Engineer: The target is a small secreted protein from leotiomyceta, and the binder is an antibody Fv. How does the starting design sit?

Target: MRFFTTTVAIMAGLSASGSAFVIHTYSDEKCEKAVQKDVNIWDSSCADWIDGFKSFKIKTWGGKHQKAYFFAQGGCSSLPGAIDSGYVDSSTHDYKLGECNSYGDTSVNAVNSLAG

Starting design: VH: DVQLQESGPSLVKPSQTLSLTCSVTGDSEPGLPISWIRKFPGNRLEYMGYVVSDSYRYYNPSLKSRISITRDTSKNQYYLDLNSVTTEDTATYYCANLNLAYWGQGTLVTVSA VL: DIVLTQSPATLSVTPGNSVSLSCRASQSVDTVLHWYQQKSHESPRLLIKYATTLESGIPSRFRGRGRGTRFRLSINSVETEDFGMYFCQQSYSLPLTFGGGTKLEIK

Modelled complex:
Amino acid sequence: MRFFTTTVAIMAGLSASGSAFVIHTYSDEKCEKAVQKDVNIWDSSCADWIDGFKSFKIKTWGGKHQKAYFFAQGGCSSLPGAIDSGYVDSSTHDYKLGECNSYGDTSVNAVNSLAG
Amino acid sequence: DVQLQESGPSLVKPSQTLSLTCSVTGDSEPGLPISWIRKFPGNRLEYMGYVVSDSYRYYNPSLKSRISITRDTSKNQYYLDLNSVTTEDTATYYCANLNLAYWGQGTLVTVSA
Amino acid sequence: DIVLTQSPATLSVTPGNSVSLSCRASQSVDTVLHWYQQKSHESPRLLIKYATTLESGIPSRFRGRGRGTRFRLSINSVETEDFGMYFCQQSYSLPLTFGGGTKLEIK
């Protein structure tokens, strides 16, 4: 079940002023079987997937010092349990736009970001 | 090269506040998220909580209003305060990073009259 | 709180032999379970993260497996430096919790 269905549809028009980064999600490990396009991950919010996804690409950078946290479990409450974290802002980003990211057989079931 | 070191008193009287400092060195950016953990006699470990930012903290419900975890990023130091201690709070106290990959040496605190 | 139960409490082994340590969770933690070693007078040392991933610098004789509620840490051909305490730890849900430990000692 997604928390941000309404946020995704509305927030597309806010890219110039919002503190969100944008991802595409995939059901396979190689970014070949798309599940969702243009998923907005807003700062201080949690996006949640029941079935999760196996890979993703970053489409658009987020706000200054925005740091993403990726979780194998649902929800974003256990921050120490994030399987990966990294900056998603345009100047200090730890990722590359359009590059496929995967954690092997481990699905991502929640994504959060926090201003660092 | 990140190093963490706990400091503070080794003996605290019941009903007082236990106050410890975690000093962090070797990180390229101050403000590393920090966890506190304690180990009781008999090898039981308890996760106490963390601080990520001035407005983002977690405290174990078992410690409720007794615990405070704060930081001073200008000194790259983190503070644990535990109020109203009893002899059951006697433990070795550790600081670690958020995901518990890097740990300090630990400091033994004895609570005794 | 998720309870982690480790067995055995103590394991005696002759160097060169292999051992396996168990950790059972009271509810599923998926793969979000980690293993630590702690020797006398030292801090805990992360060995295995996310059930199976060897931490950098840890010898390949250490292996982890499991998912859900049952996990094992194996040490192939135990060396004298491996004796000490071993803890499992879950980060699936807060509060984070630790197992009671297994003491690995020389036989």

Analyst: The structures and binding effects are predictions, not measurements, and may be mistaken. Numbering runs sequentially along each chain, with binder residues marked VH or VL.

The Fv gathers around a short helical stretch of the target, Leu79 to Gly81. VH Tyr50, VH Leu98 and VL Leu96 surround target Pro80. VH Leu98 also meets target Leu79, while VH Tyr56 lies against target Leu79 and Leu114. VL Tyr50 rests on target Ile83 and hydrogen-bonds to the target backbone from Gly81 to Ile83. Target Ser78 touches VL Leu94 and hydrogen-bonds to the backbone of VL Ser91, and VL Tyr92 leans on target Gln73.

Engineer: With that as the parent, what does VH Y56F with VL T31G/L96F do?

Analyst: Predicted binding is greatly reduced. VH Tyr56 loses its hydroxyl beside target Leu79 and Leu114, and a bulkier ring replaces VL Leu96 against target Pro80. VL Thr31 has no stable contact to lose. Crowding at the proline is plausible, but the variant has no reliable pose and no replacement is isolated. The parent stays.

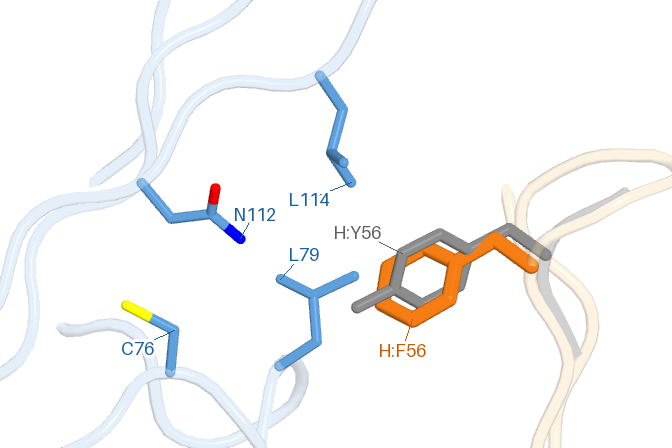
VH Y56F overlaid on the parent's pose near target Cys76, Leu79, Asn112 and Leu114, with the old side chain gray, the new one orange and the target's residues blue. In every panel, a dashed line is a polar contact in that particular model; a bond that most other predictions lack is treated as absent in the text.

Engineer: What about VL D30E/T31S/S91T?

Analyst: The predicted effect is negative, so the parent is kept. Of these positions, only VL Ser91 steadily engages the target, through its backbone bond to Ser78. Threonine branches close to the backbone and might disturb that bond, though without a dependable pose the cause remains open.

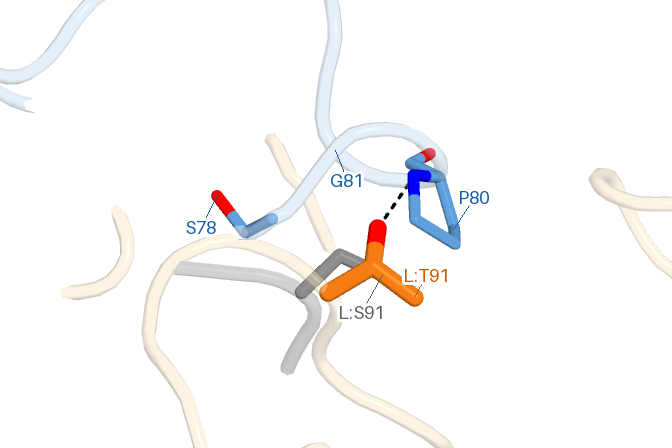
VL S91T with target Ser78, Pro80 and Gly81.

Engineer: How does VH Y50R/Y56R with VL L96F fare?

Analyst: It is computed to be strongly unfavorable and is dropped. The two tyrosines and the leucine cover target Leu79, Pro80 and Leu114 in the parent. The variant cannot be placed with confidence, but two positive charges probably suit that nonpolar surface poorly, since burying a charge means stripping away its water.

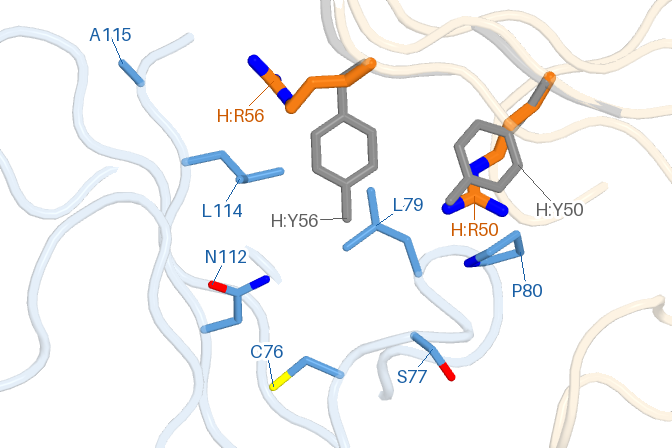
VH Y50R/Y56R overlaid on the parent's pose, with target residues including Leu79, Pro80 and Leu114.

Engineer: And VL Y50S alone?

Analyst: Predicted binding is sharply reduced, and here one replacement is responsible. Serine is small and polar, so it likely gives up both the packing on target Ile83 and the reach to the nearby backbone. No trustworthy pose emerges to separate those losses. The parent keeps its tyrosine.

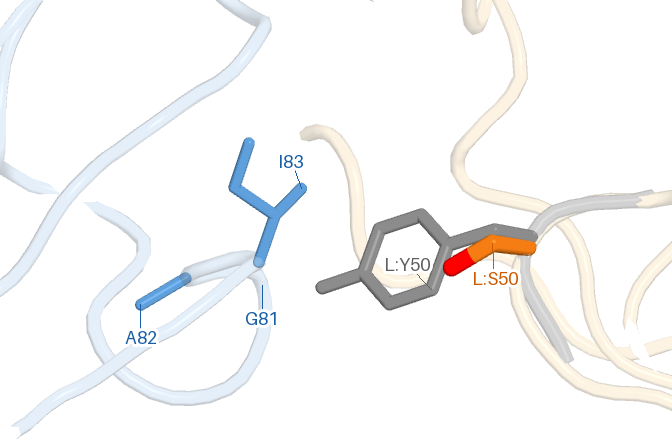
VL Y50S overlaid on the parent's pose beside target Gly81, Ala82 and Ile83.

Engineer: What happens with VH Y50V/Y56R?

Analyst: This step has a large negative predicted effect and is not kept. Valine offers target Pro80 less surface than VH Tyr50 does, and arginine again brings charge toward target Leu79 and Leu114. Either could matter, but both are inferences from the parent, as the variant's placement is uncertain.

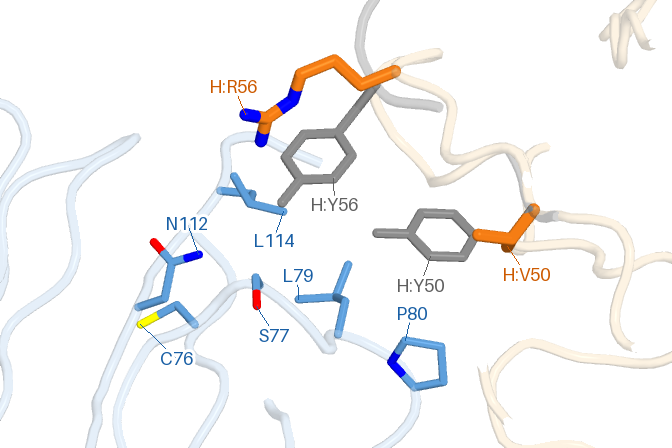
VH Y50V/Y56R overlaid on the parent's pose, with target residues including Leu79, Pro80 and Leu114.

Engineer: What does VH Y56W with VL S91H/Y92S give?

Analyst: The combination is computed to be highly unfavorable, leaving the parent in place. It enlarges the VH ring on target Leu79 and Leu114, adds bulk near target Ser78, and removes the VL ring from target Gln73. With three contact sites altered and no reliable pose, the blame cannot be divided.

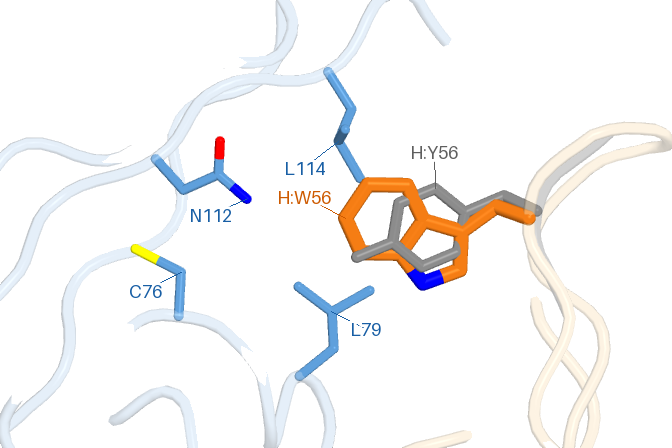
VH Y56W overlaid on the parent's pose near target Cys76, Leu79, Asn112 and Leu114.

Engineer: How about VH L98F with VL Y50D?

Analyst: Predicted binding is much reduced, and neither replacement is retained. A rigid phenyl ring may not fit where VH Leu98 meets target Leu79 and Pro80. Aspartate, meanwhile, would put a short, charged side chain by nonpolar target Ile83. The new contacts are too uncertain to describe.

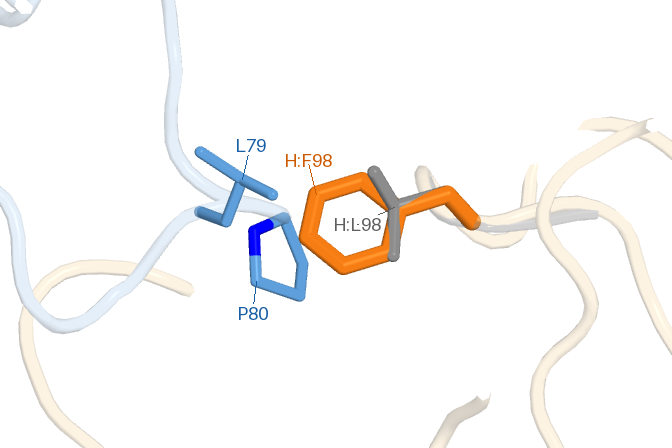
VH L98F overlaid on the parent's pose beside target Leu79 and Pro80.

Engineer: And VH L98Q with VL Y50P, at the same positions?

Analyst: The predicted effect is again strongly negative, with no credible pose, so the parent stands. Glutamine brings a polar amide to target Leu79 and Pro80. Proline removes the hydrogen bonds of VL Tyr50 and restricts the backbone, which could reshape the loop facing target Ile83.

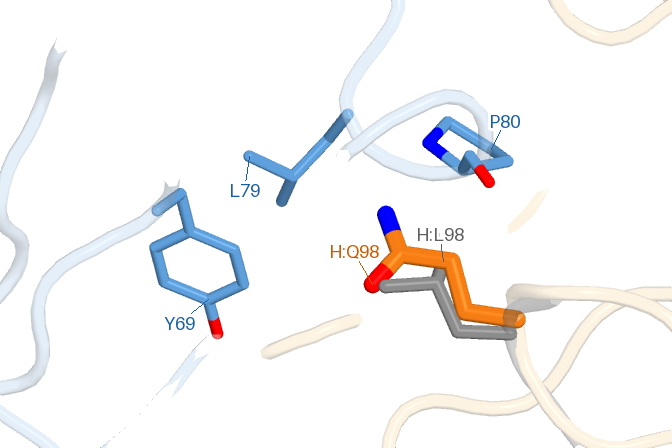
VH L98Q overlaid on the parent's pose near target Tyr69, Leu79 and Pro80.

Engineer: What comes of VH S53N/N99L/A101E?

Analyst: Predicted binding is improved, and this becomes the parent. VH Asn53 hydrogen-bonds to the backbone of target Ala115, where serine has no lasting contact. VH Leu99 packs against target Pro80, which asparagine only grazes. VH residue 101 makes no steady contact in either form.

Elsewhere, VH Val52 now meets target Leu114 and VL Val32 meets target Gly81, although VH Glu29 comes near the like charge of target Asp89. The added bond and nonpolar packing probably explain the gain, but the credit belongs to the set.

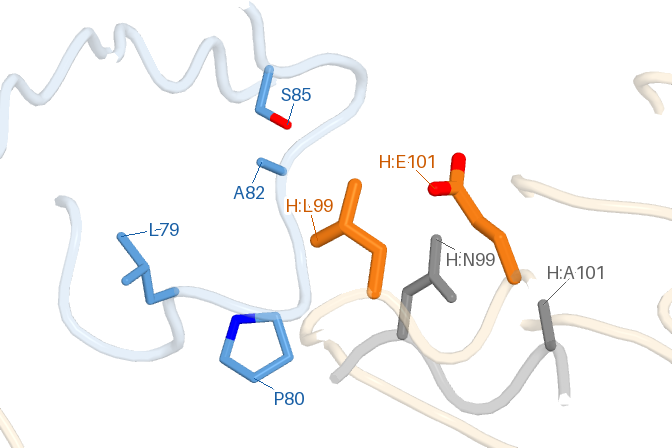
VH N99L/A101E with target Leu79, Pro80, Ala82 and Ser85.

Engineer: On that parent, what does VH V52R with VL V32L do?

Analyst: It is computed to be very unfavorable, so both valines stay. They sit against target Leu114 and Gly81, respectively, and longer side chains may lack room there, with arginine adding charge as well. There is no dependable pose to confirm this.

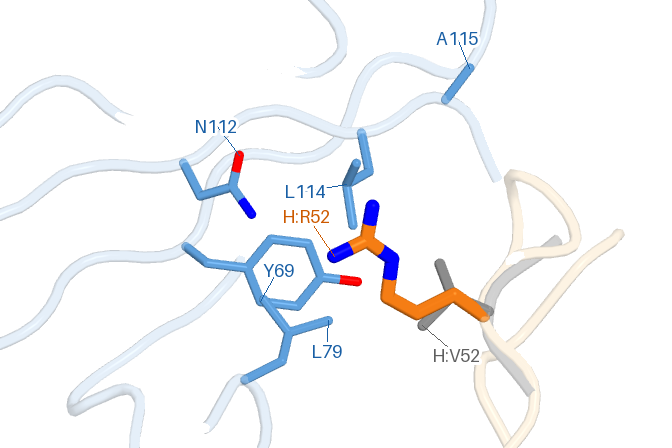
VH V52R overlaid on the parent's pose near target Tyr69, Leu79, Asn112, Leu114 and Ala115.

Engineer: What about VH N53S/L99N with VL L94D?

Analyst: Predicted binding is heavily reduced, and the parent is retained. Back as serine, VH residue 53 loses its backbone bond and only brushes target Ala115 and Gly116. VH Asn99 still touches target Pro80, but with a polar side chain. VL Asp94 keeps the contact with target Ser78 and adds a hydrogen bond there, yet loses leucine's contact with target Pro80.

The backbone bond of VL Tyr92 also shifts from target Gln73 to Ser77, and VH Glu29 leaves target Tyr87 and Asp89. The new bonds apparently cannot repay the lost bond and thinner nonpolar cover of the proline.

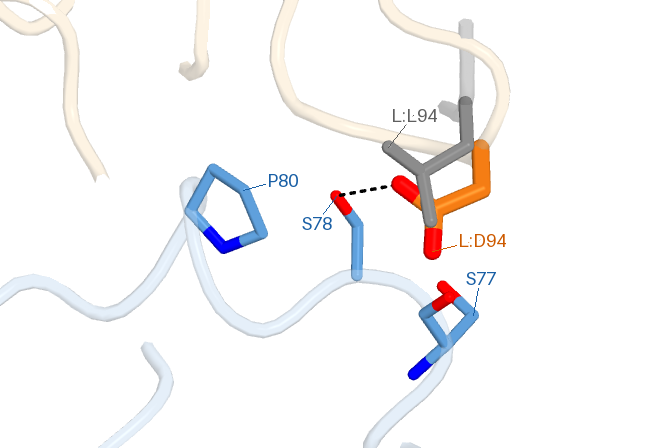
VL L94D with target Ser77, Ser78 and Pro80.

Engineer: How does VL D30G/Y50V turn out?

Analyst: The predicted effect is positive, and both replacements enter the parent. Going into this step, VL Tyr50 touches target Ala72, Ala82 and Ile83 and bonds to the backbone of target Gly81. Valine keeps only the Ile83 contact, and VL residue 30 has no stable contact before or after, so the contacts do not explain the gain.

Set beside serine, aspartate and proline, valine suggests that nonpolar packing without proline's backbone constraint can suffice here. Those variants have a different parent and different companions, however, and VL D30G may contribute.

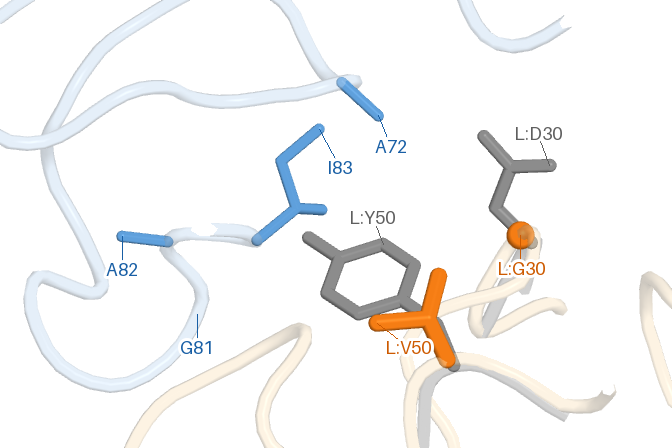
VL D30G/Y50V with target Ala72, Gly81, Ala82 and Ile83.

Engineer: What does VH G31N do by itself?

Analyst: It is computed to be favorable and is carried forward. Glycine scarcely reaches target Gly116, whereas asparagine lies against target His65 and Gly116 and hydrogen-bonds to the histidine. Neighboring VH Pro30 gains packing on target His65 and Tyr87, plus a bond from its backbone to that tyrosine. VH Glu29 loses its bond and packing with target Thr92 but escapes the like charge of target Asp89. This one replacement seems to seat the surrounding loop better.

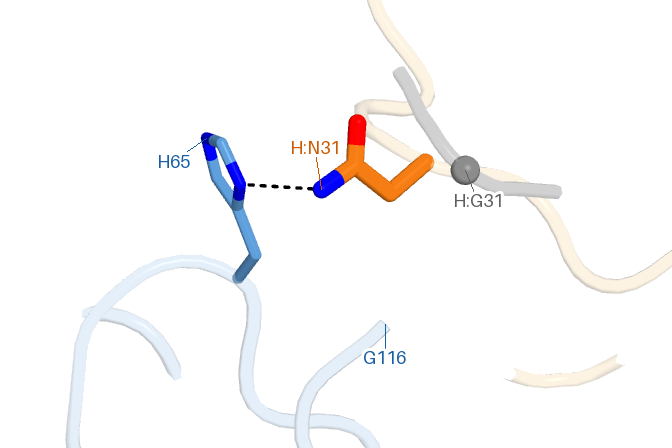
VH G31N with target His65 and Gly116.

Engineer: And VH L99W with VL S91L/L96F?

Analyst: Predicted binding is greatly reduced, so the step is discarded. In the parent, VH Leu99 touches target Pro80 and Asp84, VL Leu96 touches the same proline, and the VL Ser91 backbone bonds to target Ser78 and Gly81. All three side chains grow, which suggests overcrowding, though the variant has no reliable pose.

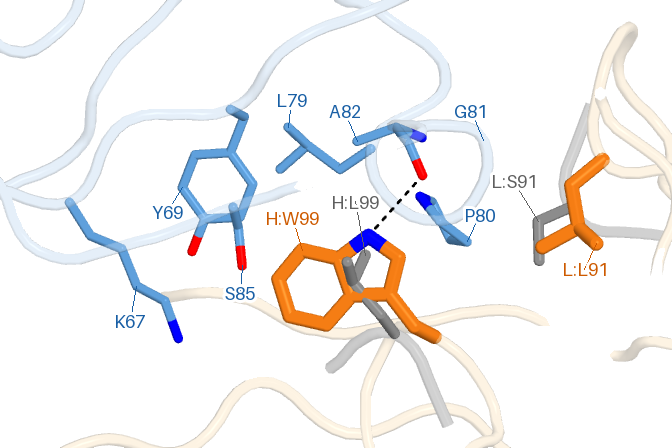
VH L99W and VL S91L, with target residues including Leu79, Pro80 and Gly81.

Engineer: What is the effect of VH E29L?

Analyst: The predicted effect is negative, and glutamate stays. Glutamate rests on target Tyr87, while leucine reaches target His65 and Thr92 as well. However, VH Pro30 loses its backbone bond to target Tyr87 and its packing on Tyr87 and Thr92. Leucine appears to gain contacts at its neighbor's expense.

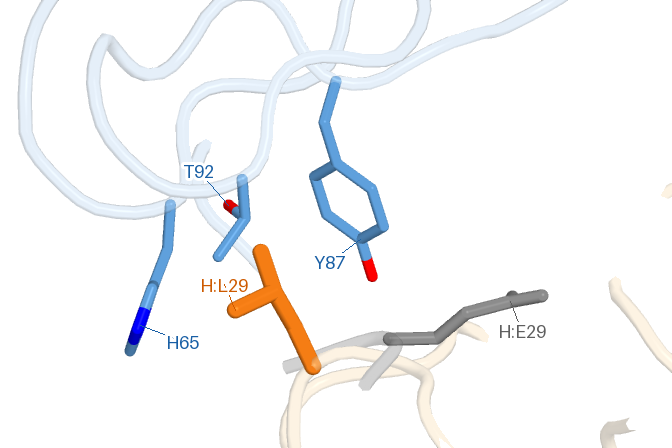
VH E29L with target His65, Tyr87 and Thr92.

Engineer: Which design comes out best overall?

Analyst: The one carrying VH G31N/S53N/N99L/A101E and VL D30G/Y50V. Its predicted binding is greatly improved over the start, and its interface is modelled with confidence.

Final design: VH: DVQLQESGPSLVKPSQTLSLTCSVTGDSEPNLPISWIRKFPGNRLEYMGYVVNDSYRYYNPSLKSRISITRDTSKNQYYLDLNSVTTEDTATYYCANLLLEYWGQGTLVTVSA VL: DIVLTQSPATLSVTPGNSVSLSCRASQSVGTVLHWYQQKSHESPRLLIKVATTLESGIPSRFRGRGRGTRFRLSINSVETEDFGMYFCQQSYSLPLTFGGGTKLEIK

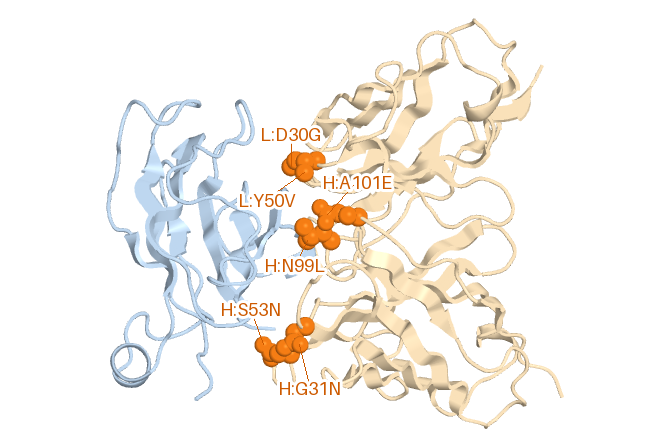
The whole final complex, with the target pale blue, the binder pale orange and the side chains that differ from the start as orange spheres.

Engineer: So what does this target want from a binder?

Analyst: The predictions favor a snug, largely nonpolar cup around target Pro80, built from VH Tyr50, Leu98 and Leu99 with VL Leu94 and Leu96. Beside it, they favor VH Val52 and Tyr56 on target Leu114, VL Val32 on target Gly81, and a nonpolar side chain such as VL Val50 on target Ile83.

Around that core, they favor neutral hydrogen-bonding groups: VH Asn31 to target His65, VH Asn53 to the backbone of target Ala115, the VH Pro30 backbone to target Tyr87, and the backbone of a small VL Ser91 to target Ser78 and Gly81.

They disfavor serine at VL position 50 and leucine at VH position 29. They also argue against charge or extra bulk around target Leu79, Pro80 and Leu114, though that lesson rests on replacements made in combination.